The target was endoribonuclease YbeY from Candidatus Amesbacteria.

Target sequence: MINTVIINELGYKVDRDGLLAAVEETIRSKGVKERTEIVISLVDEAEMKKLHKQYMETDETTDVLSFPLEFDRVYPDGITRLGDIAVCVPVAERQARENGRSIQEEINFLVRHGAMHLLGVHHE

Starting nanobody, numbered sequentially along the chain: QLQLVESGGGLVQAGGSMRLSCAASRNRPPNLMGWHRQAPGKQRELVAKIAPFSIVYADSVKGRFTISRDNTKNTVYLQMNSLKVEDTAVYYCAAKLPGEEGAYWGQGTQVTVSS

A model of the two together, with the target as the first chain:
């Protein structure tokens, strides 16, 4: 069972079923079978800049950040909490226009990217 | 490398309160910090953890313990209220950095709850 929590305090328009599907597909593609939980937070540029300044080693990209919730694969309640993904919606909107796809498609792409990072897969 | 320094442990009577602190030795806060404990003869167990959008507690401490952090001081706190004898343990601070497989652990601080 995959539980995806969406935090959308600013009220961005989003297809929740699309986000859930993107997360689920990514988690299953890596063969994860235990109960999992993941949090997606939809943020503006000010919040993303703050998160980046506070937590990251680099000052690059402001579209998506991932924050793991596992120290050493300790699961005291049988639930794997993969972590948090922050997606900057204004940046996704600009990237969607540049890439010629919908804002929802871009957000789904960024969420897949963040989930892969939480599962320990690096881009090349 | 990341160093974690715990403080605040000691002796307390049952029903009392105690606050643990853990300072991280870097300019930016680790994105994941938390507390584990190990009682004599038992395995180390999660007590609480905090990330930018998530806080998790072990069931045994919910409602009694509160985790918080001060990112300006790179410090995580554990406020322990309504302490019980079974809370007696060595408490370890833990942190994890993005992209690293392993966690960093402090040396531990003893909490002893007397009846």
């Amino acid at each position: 069972m995959i539980n995806t929590v969406i935090i959308n305090e600013l009220g961005y328009k989003v297809d929740r079923d699309g986000l859930l599907a993107a997360v689920e597909e990514t988690i299953r593609s890596k063969g994860v079978k235990e109960r999992t939980e993941i949090v997606i937070s939809l943020v503006d540029e000010a919040e993303m800049k703050k998160l980046h300044k506070q937590y990251m080693e680099t000052d690059e990209t402001t579209d998506v950040l991932s924050f793991p919730l596992e120290f050493d694969r300790v699961y005291p309640d049988g639930i794997t909490r993969l972590g948090d993904i922050a997606v900057c919606v204004p940046v996704a909107e600009r990237q969607a226009r540049e890439n010629g796809r919908s804002i929802q498609e871009e957000i789904n792409f960024l969420v897949r990217h963040g989930a892969m990072h939480l599962l320990g897969v690096h881009h090349e | 490398q990341l160093q974690l320094v715990e403080s605040g442990g000691g002796l307390v009577q049952a029903g009392g309160s105690m606050r643990l602190s853990c300072a991280a030795s870097r300019n930016r806060p680790p994105n994941l910090m938390g507390w584990h404990r190990q009682a004599p003869g038992k395995q180390r167990e999660l007590v609480a953890k905090i990330a930018p959008f998530s806080i998790v507690y072990a069931d045994s401490v919910k409602g009694r313990f509160t985790i918080s952090r001060d990112n300006t001081k790179n410090t995580v706190y554990l406020q322990m209220n309504s302490l019980k004898v079974e809370d007696t343990a060595v408490y370890y601070c833990a942190a994890k950095l993005p992209g690293e497989e392993g966690a960093y652990w402090g040396q531990g601080t003893q909490v002893t709850v007397s009846s």

All structures and changes in binding described here were predicted by computer, and none was measured in the lab.

## Variant 1: R28D and G34R

In the binder's CDR1 loop, Arg28 formed a salt bridge with target Glu57, and Gly34 grazed target Phe71. After R28D and G34R, the predicted affinity was far lower. No reliable bound structure emerged. Aspartate may have repelled Glu57, or arginine may have crowded Phe71. The starting sequence remained the working design.

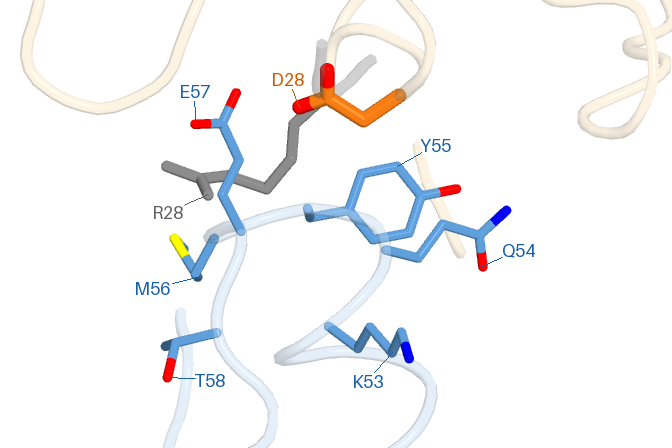
R28D near target Tyr55, Met56 and Glu57, with the old side chain in gray, the new one in orange and target residues in blue. Only one of the repeated predictions is pictured each time, with dashes for its possible hydrogen bonds; a bond that most other predictions lack is treated as absent in the text.

## Variant 2: R28F and P52V

Binder Arg28, the partner of target Glu57, was changed along with Pro52 in CDR2, which rested against target Tyr55 and Phe67. With R28F and P52V, predicted binding went down. The binder could not be placed with confidence, so loss of the salt bridge was only one possible cause.

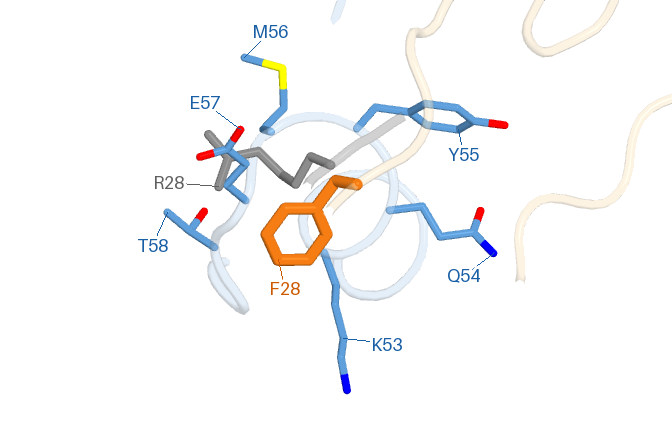
R28F beside the target stretch from Lys53 to Thr58.

## Variant 3: K96I

Lys96, in the binder's CDR3, hydrogen-bonded to the backbone of target Glu70 and lay against target Phe71. When the binder was modified by K96I, its predicted affinity fell. The new pose was uncertain, but an isoleucine side chain cannot donate a hydrogen bond, which may explain the cost.

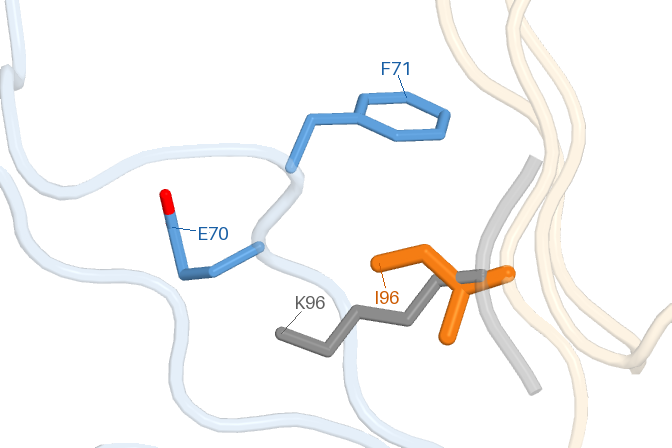
K96I with target Glu70 and Phe71.

## Variant 4: A51G and P52V

These substitutions changed two CDR2 neighbors: Ala51, which touched target Leu69, and Pro52, which touched target Tyr55 and Phe67. Set against the working design, the variant was predicted to bind tighter, and both substitutions were carried forward.

Gly51 only brushed target Leu69 and Asp84. Val52 kept both aromatic contacts and added a backbone hydrogen bond to Asp84. Elsewhere, binder Arg28 gained a bond to the Tyr55 backbone, while binder Phe53 lost contact with Phe67. Valine has the backbone NH that proline lacks, and glycine may have let the loop settle, so either could have helped.

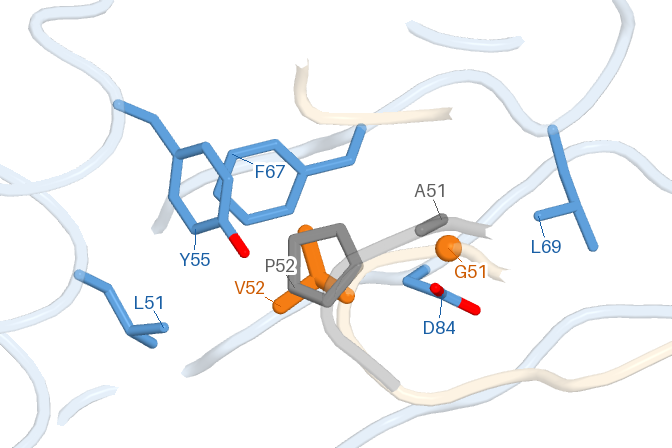
A51G and P52V among target Tyr55, Phe67, Leu69 and Asp84.

## Variant 5: N31Y

Asn31 in CDR1 sat against target Tyr55 and Phe67. Under N31Y, the modelled interface became stronger, and the substitution joined the working design.

Tyr31 kept both contacts and also reached target Pro68, touching it and hydrogen-bonding to its backbone. A ring tipped with a hydroxyl probably suited this patch of aromatic side chains and accessible backbone. The gain came even though binder Arg28 let go of Tyr55 and binder Leu32 lost contact with target Glu70.

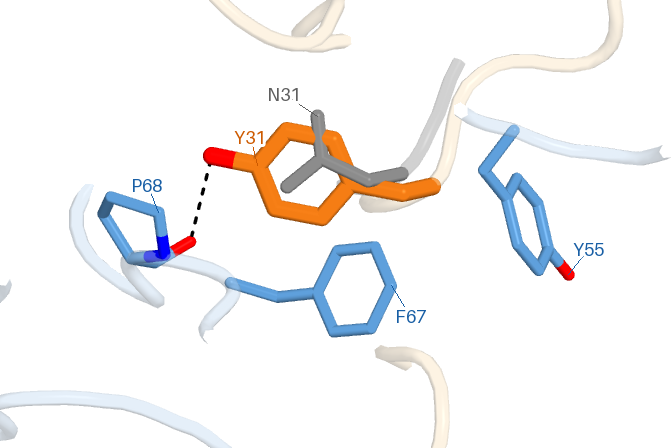
N31Y with target Tyr55, Phe67 and Pro68.

## Variant 6: F53Q and S54H

In CDR2, Phe53 nestled against target Ser41, Leu51, Asp84 and Ala86, while Ser54 touched target Leu69. Both bonded to Asp84 through the backbone, and the serine added a side-chain bond. Owing to F53Q and S54H, the predicted complex weakened greatly.

Gln53 and His54 each still bonded to Asp84, and both reached target Val39, but position 53 no longer met Ser41, Leu51 or Ala86, and position 54 lost its backbone bond. The new contacts were apparently a poor exchange.

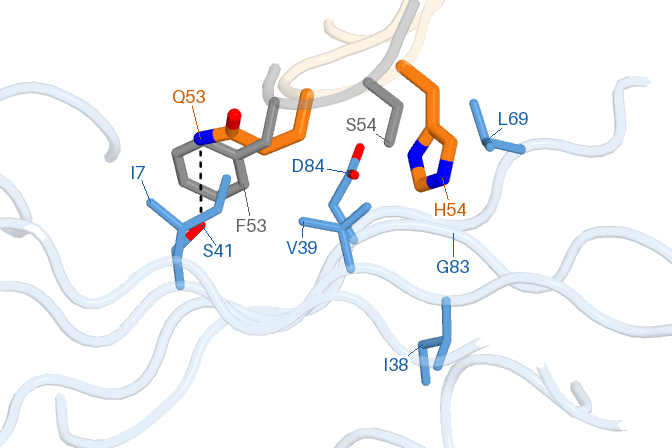
F53Q and S54H near target Val39, Ser41, Leu69 and Asp84.

## Variant 7: Y31R and F53S

Binder Tyr31 covered target Tyr55, Phe67 and Pro68, and binder Phe53 occupied the patch around target Leu51 and Ala86. After Y31R and F53S, the computed affinity was much lower.

The binder shifted on the target. Arg31 formed a salt bridge with target Glu57 and bonded to the backbone of target Ser66. Ser53 bonded to target Asp84, but binder Val52 and Ser54 lost their bonds to it. The added polar contacts seemingly could not replace two rings and the original bonding pattern.

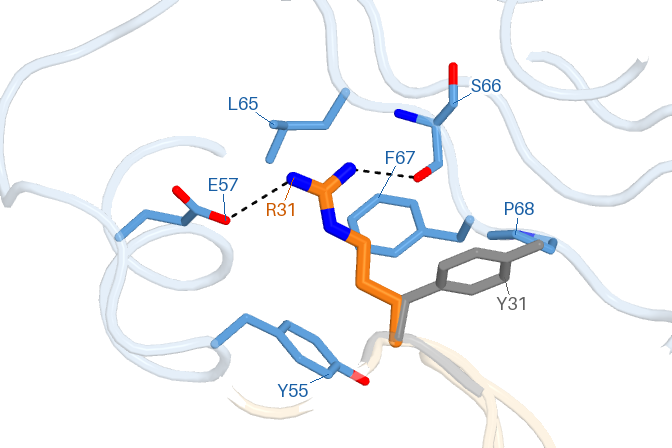
Y31R near target Tyr55, Glu57, Ser66 and Phe67, with the old binder laid onto the new pose.

## Variant 8: P30F

Pro30 in CDR1 made only glancing contact with target Tyr55. With P30F, predicted binding stayed about where it was, and the substitution was not kept. Phe30 hardly touched Tyr55 either, and binder Asn71 lost its hydrogen bond to that residue. The larger side chain probably found little extra surface to cover.

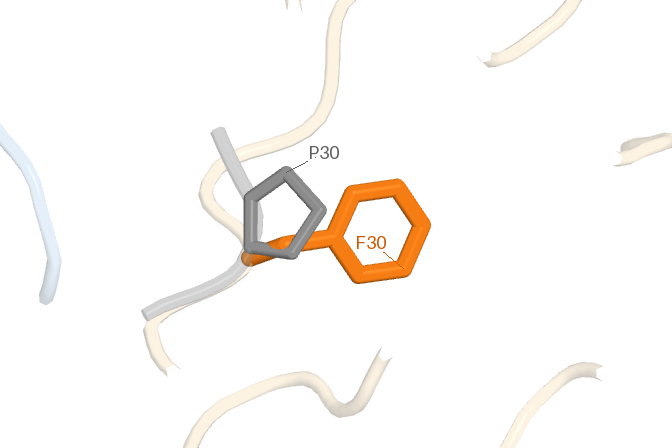
P30F, with no target residue close enough to be drawn.

## Variant 9: F53G and S54G

Binder Phe53 and Ser54 both bonded to target Asp84, with the ring against target Leu51 and Ala86. When the binder was modified by F53G and S54G, its predicted affinity fell sharply. No dependable pose was obtained. Two glycines would remove the side-chain contacts and probably loosen the loop as well.

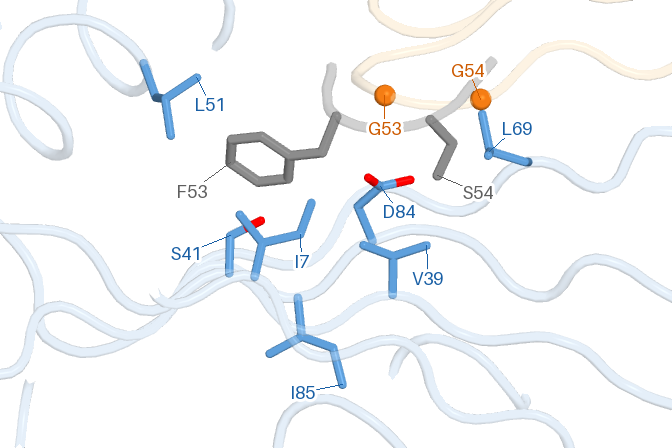
F53G and S54G near target Ser41, Leu51, Leu69 and Asp84.

## Variant 10: V52P and E101P

Binder Val52 touched target Tyr55 and Phe67 and bonded to target Asp84, whereas Glu101 in CDR3 had no lasting target contact. Compared with the working design, the variant with V52P and E101P was predicted to bind tighter, so both were carried forward.

The restored Pro52 kept the aromatic contacts but gave up the backbone bond, which was evidently dispensable. Pro101 made no steady contact, and binder Asn71 gained one with target Gln54. Either proline may have stiffened its loop in a useful shape, though the contacts alone did not explain the gain.

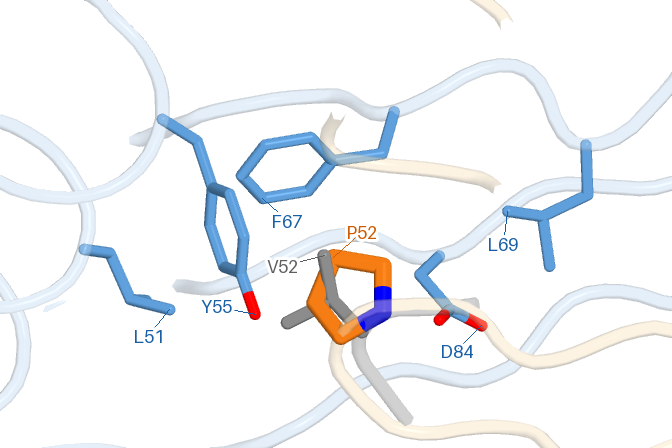
V52P among target Tyr55, Phe67 and Asp84.

## Variant 11: P101D and G102L

Neither Pro101 nor Gly102 in CDR3 consistently touched the target. Under P101D and G102L, the modelled interface became neither clearly stronger nor weaker, and the working design stood. Both new residues skimmed target Phe71 and Asp72, while binder Asn71 lost contact with target Gln54. This part of the loop appeared to be a tolerant edge of the interface.

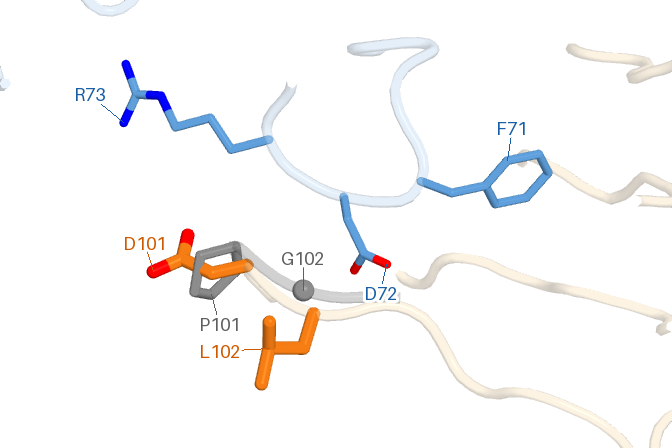
P101D and G102L near target Phe71, Asp72 and Arg73.

## Variant 12: P30D and A94R

Binder Pro30 lightly touched target Tyr55, and Ala94 in CDR3 sat against target Phe71. Owing to P30D and A94R, the predicted complex weakened severely. There was no trustworthy pose to inspect. Since position 30 had tolerated phenylalanine, crowding of Phe71 by arginine was a reasonable suspect, although the new negative charge could also have hurt.

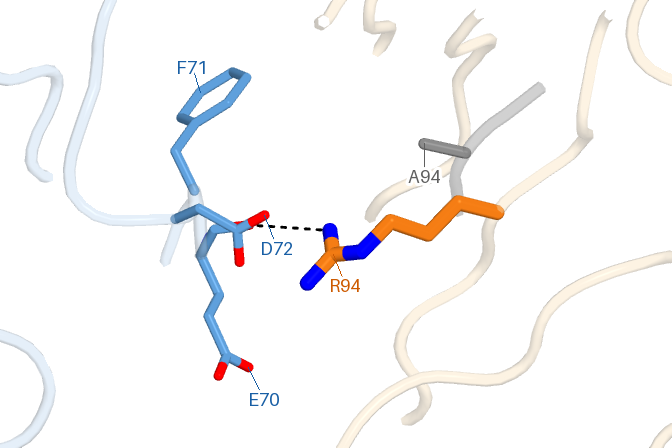
A94R with target Glu70, Phe71 and Asp72.

## Variant 13: P52V and P101R

Binder Pro52 lay against target Tyr55 and Phe67, while Pro101 had no regular partner. After P52V and P101R, the predicted affinity was lower.

Val52 regained its backbone bond to target Asp84, Arg101 found no steady contact, and binder Asn71 lost target Gln54. Together with variants 10 and 11, this suggested that proline suited position 52 better in this background, though no variant changed that position alone.

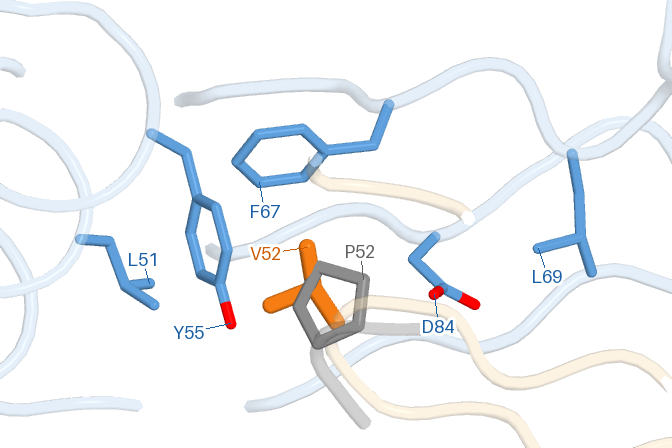
P52V beside target Tyr55, Phe67 and Asp84.

## Variant 14: G51Y

Gly51 in CDR2 was just within reach of target Leu69 and Asp84. With G51Y, predicted binding went down steeply. The binder could not be placed reliably. Alanine and glycine had both been accommodated here, so the likely problem was too little room for a ring.

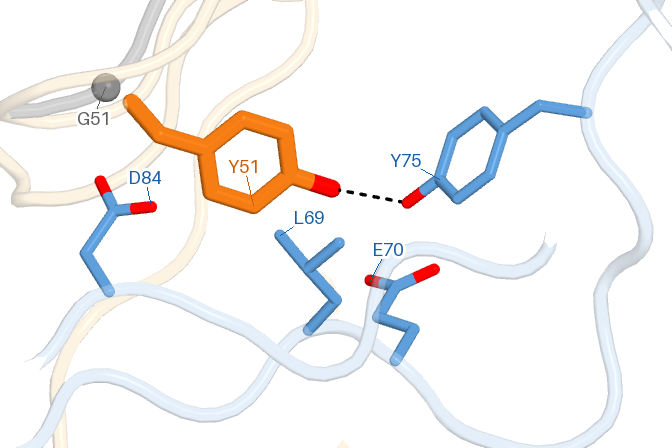
G51Y near target Leu69, Glu70, Tyr75 and Asp84.

## Variant 15: Y31S and P52H

Binder Tyr31 and Pro52 shared target Tyr55 and Phe67, and Tyr31 also held target Pro68. Against the working design, the variant with Y31S and P52H was predicted to bind far more weakly. Its pose was unresolved. Serine was probably too short to replace the ring, and histidine may have fitted poorly in proline's compact space.

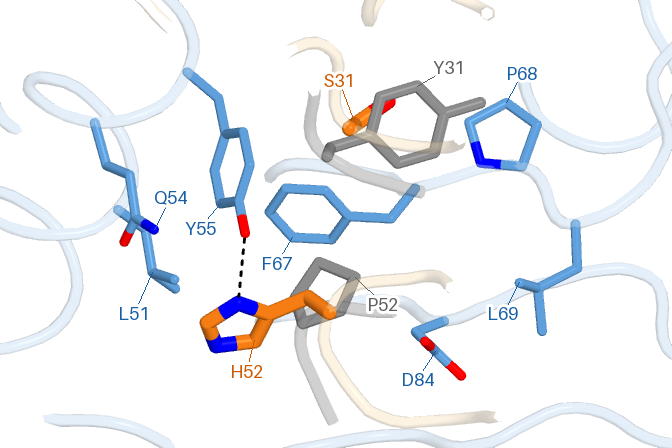
Y31S and P52H among target Tyr55, Phe67, Pro68 and Asp84.

## Variant 16: G51Y and G99R

Binder Gly51 brushed target Leu69 and Asp84, while Gly99 in CDR3 had no stable contact. Under G51Y and G99R, the modelled interface became much weaker. No convincing pose emerged. G51Y had caused a large drop by itself, so this said little about Arg99 except that it offered no rescue.

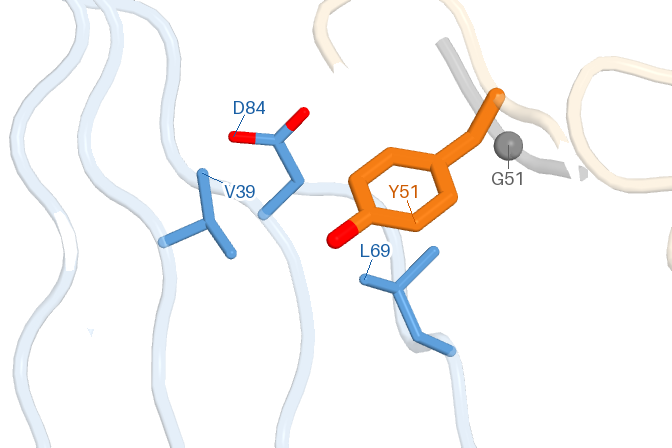
G51Y with target Val39, Leu69 and Asp84.

## Variant 17: R28W and F53H

By now, binder Arg28 hydrogen-bonded to the backbone of target Lys53, and binder Phe53 still covered target Ser41, Leu51, Asp84 and Ala86. Owing to R28W and F53H, the predicted complex weakened greatly. The new contacts could not be established. Histidine is smaller and more polar than phenylalanine and may have suited that patch poorly, but the tryptophan could have contributed too.

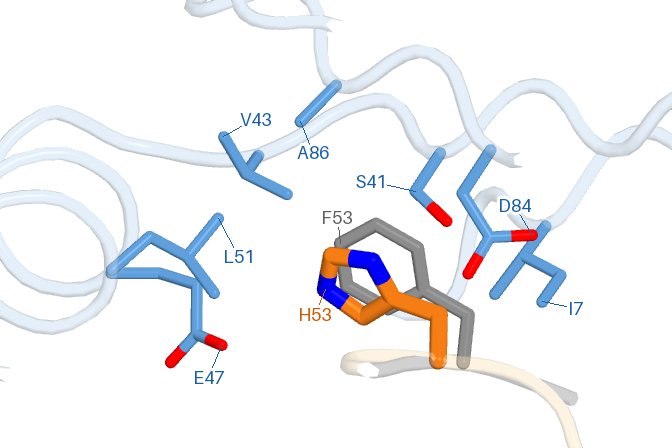
F53H near target Ser41, Leu51, Asp84 and Ala86.

## Variant 18: G34F

Gly34 in CDR1 lay at the very edge of contact with target Phe71. After G34F, the computed affinity was far lower.

Phe34 did rest against Phe71, but binder His36 and Lys49 both lost their contacts with that ring, and Lys49 lost its salt bridge to target Glu70. The glycine probably left a hollow for the target's ring, so filling it gained a contact at the expense of better ones.

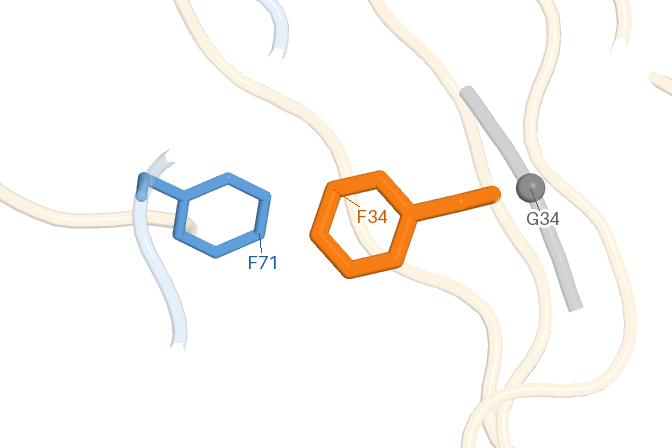
G34F with target Phe71.

## Variant 19: R28F and P98Y

Binder Arg28 bonded to the backbone of target Lys53, and Pro98 in CDR3 touched target Met56. With R28F and P98Y, predicted binding stayed roughly level, and neither was kept. Phe28 lay against target Glu57, while Tyr98 retained Met56 and reached target Phe67. The added contacts may have offset the lost bond, or both substitutions may have mattered little.

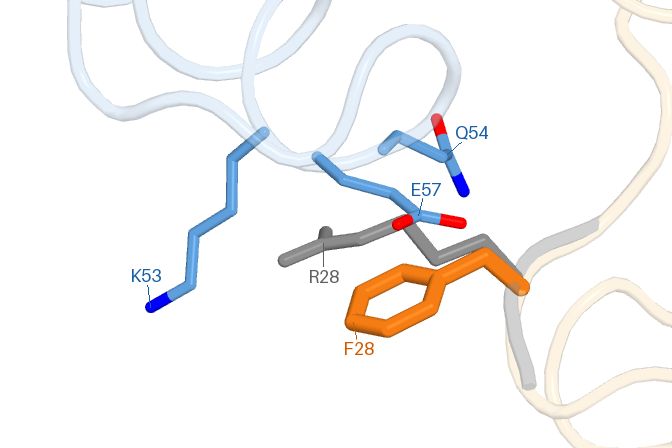
R28F near target Lys53, Gln54 and Glu57.

## What the target wants from a binder

The best design overall was variant 10, which carried N31Y, A51G and E101P and was predicted to bind far better than the start.

Its sequence: QLQLVESGGGLVQAGGSMRLSCAASRNRPPYLMGWHRQAPGKQRELVAKIGPFSIVYADSVKGRFTISRDNTKNTVYLQMNSLKVEDTAVYYCAAKLPGEPGAYWGQGTQVTVSS

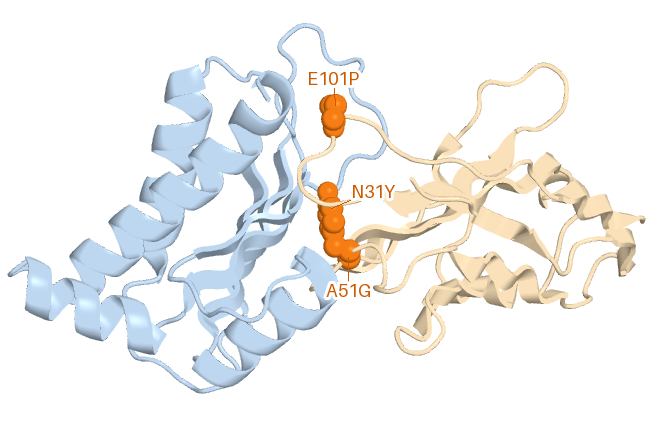
The whole final complex, with the target in pale blue, the binder in pale orange and side chains that differ from the start as orange spheres.

The predictions favored a binder that engaged three patches. At target Tyr55, Phe67 and Pro68, they preferred Tyr31, an aromatic residue able to hydrogen-bond and the only substitution to improve the design alone. Beside it they favored a compact nonpolar residue at binder position 52, probably proline. Around target Leu51, Asp84 and Ala86, they favored the hydrophobic ring of binder Phe53 next to the small, hydrogen-bonding Ser54. Every variant lacking Phe53 fared far worse, although each also carried a second substitution.

At target Glu70 and Phe71, the predictions favored leaving room for the target's own ring. Binder Gly34, and probably a small residue at 94, supplied that space, with Leu32, His36 and Ala103 around it. Binder Lys49 added a salt bridge to Glu70, and Lys96 bonded to its backbone.

The predictions argued against bulk at binder positions 34 and 51, and probably 94, against trading the rings at 31 and 53 for small or polar side chains, and against giving up Lys96. Binder positions 30, 101 and 102 appeared more forgiving, but the glancing contacts made there brought no predicted gain.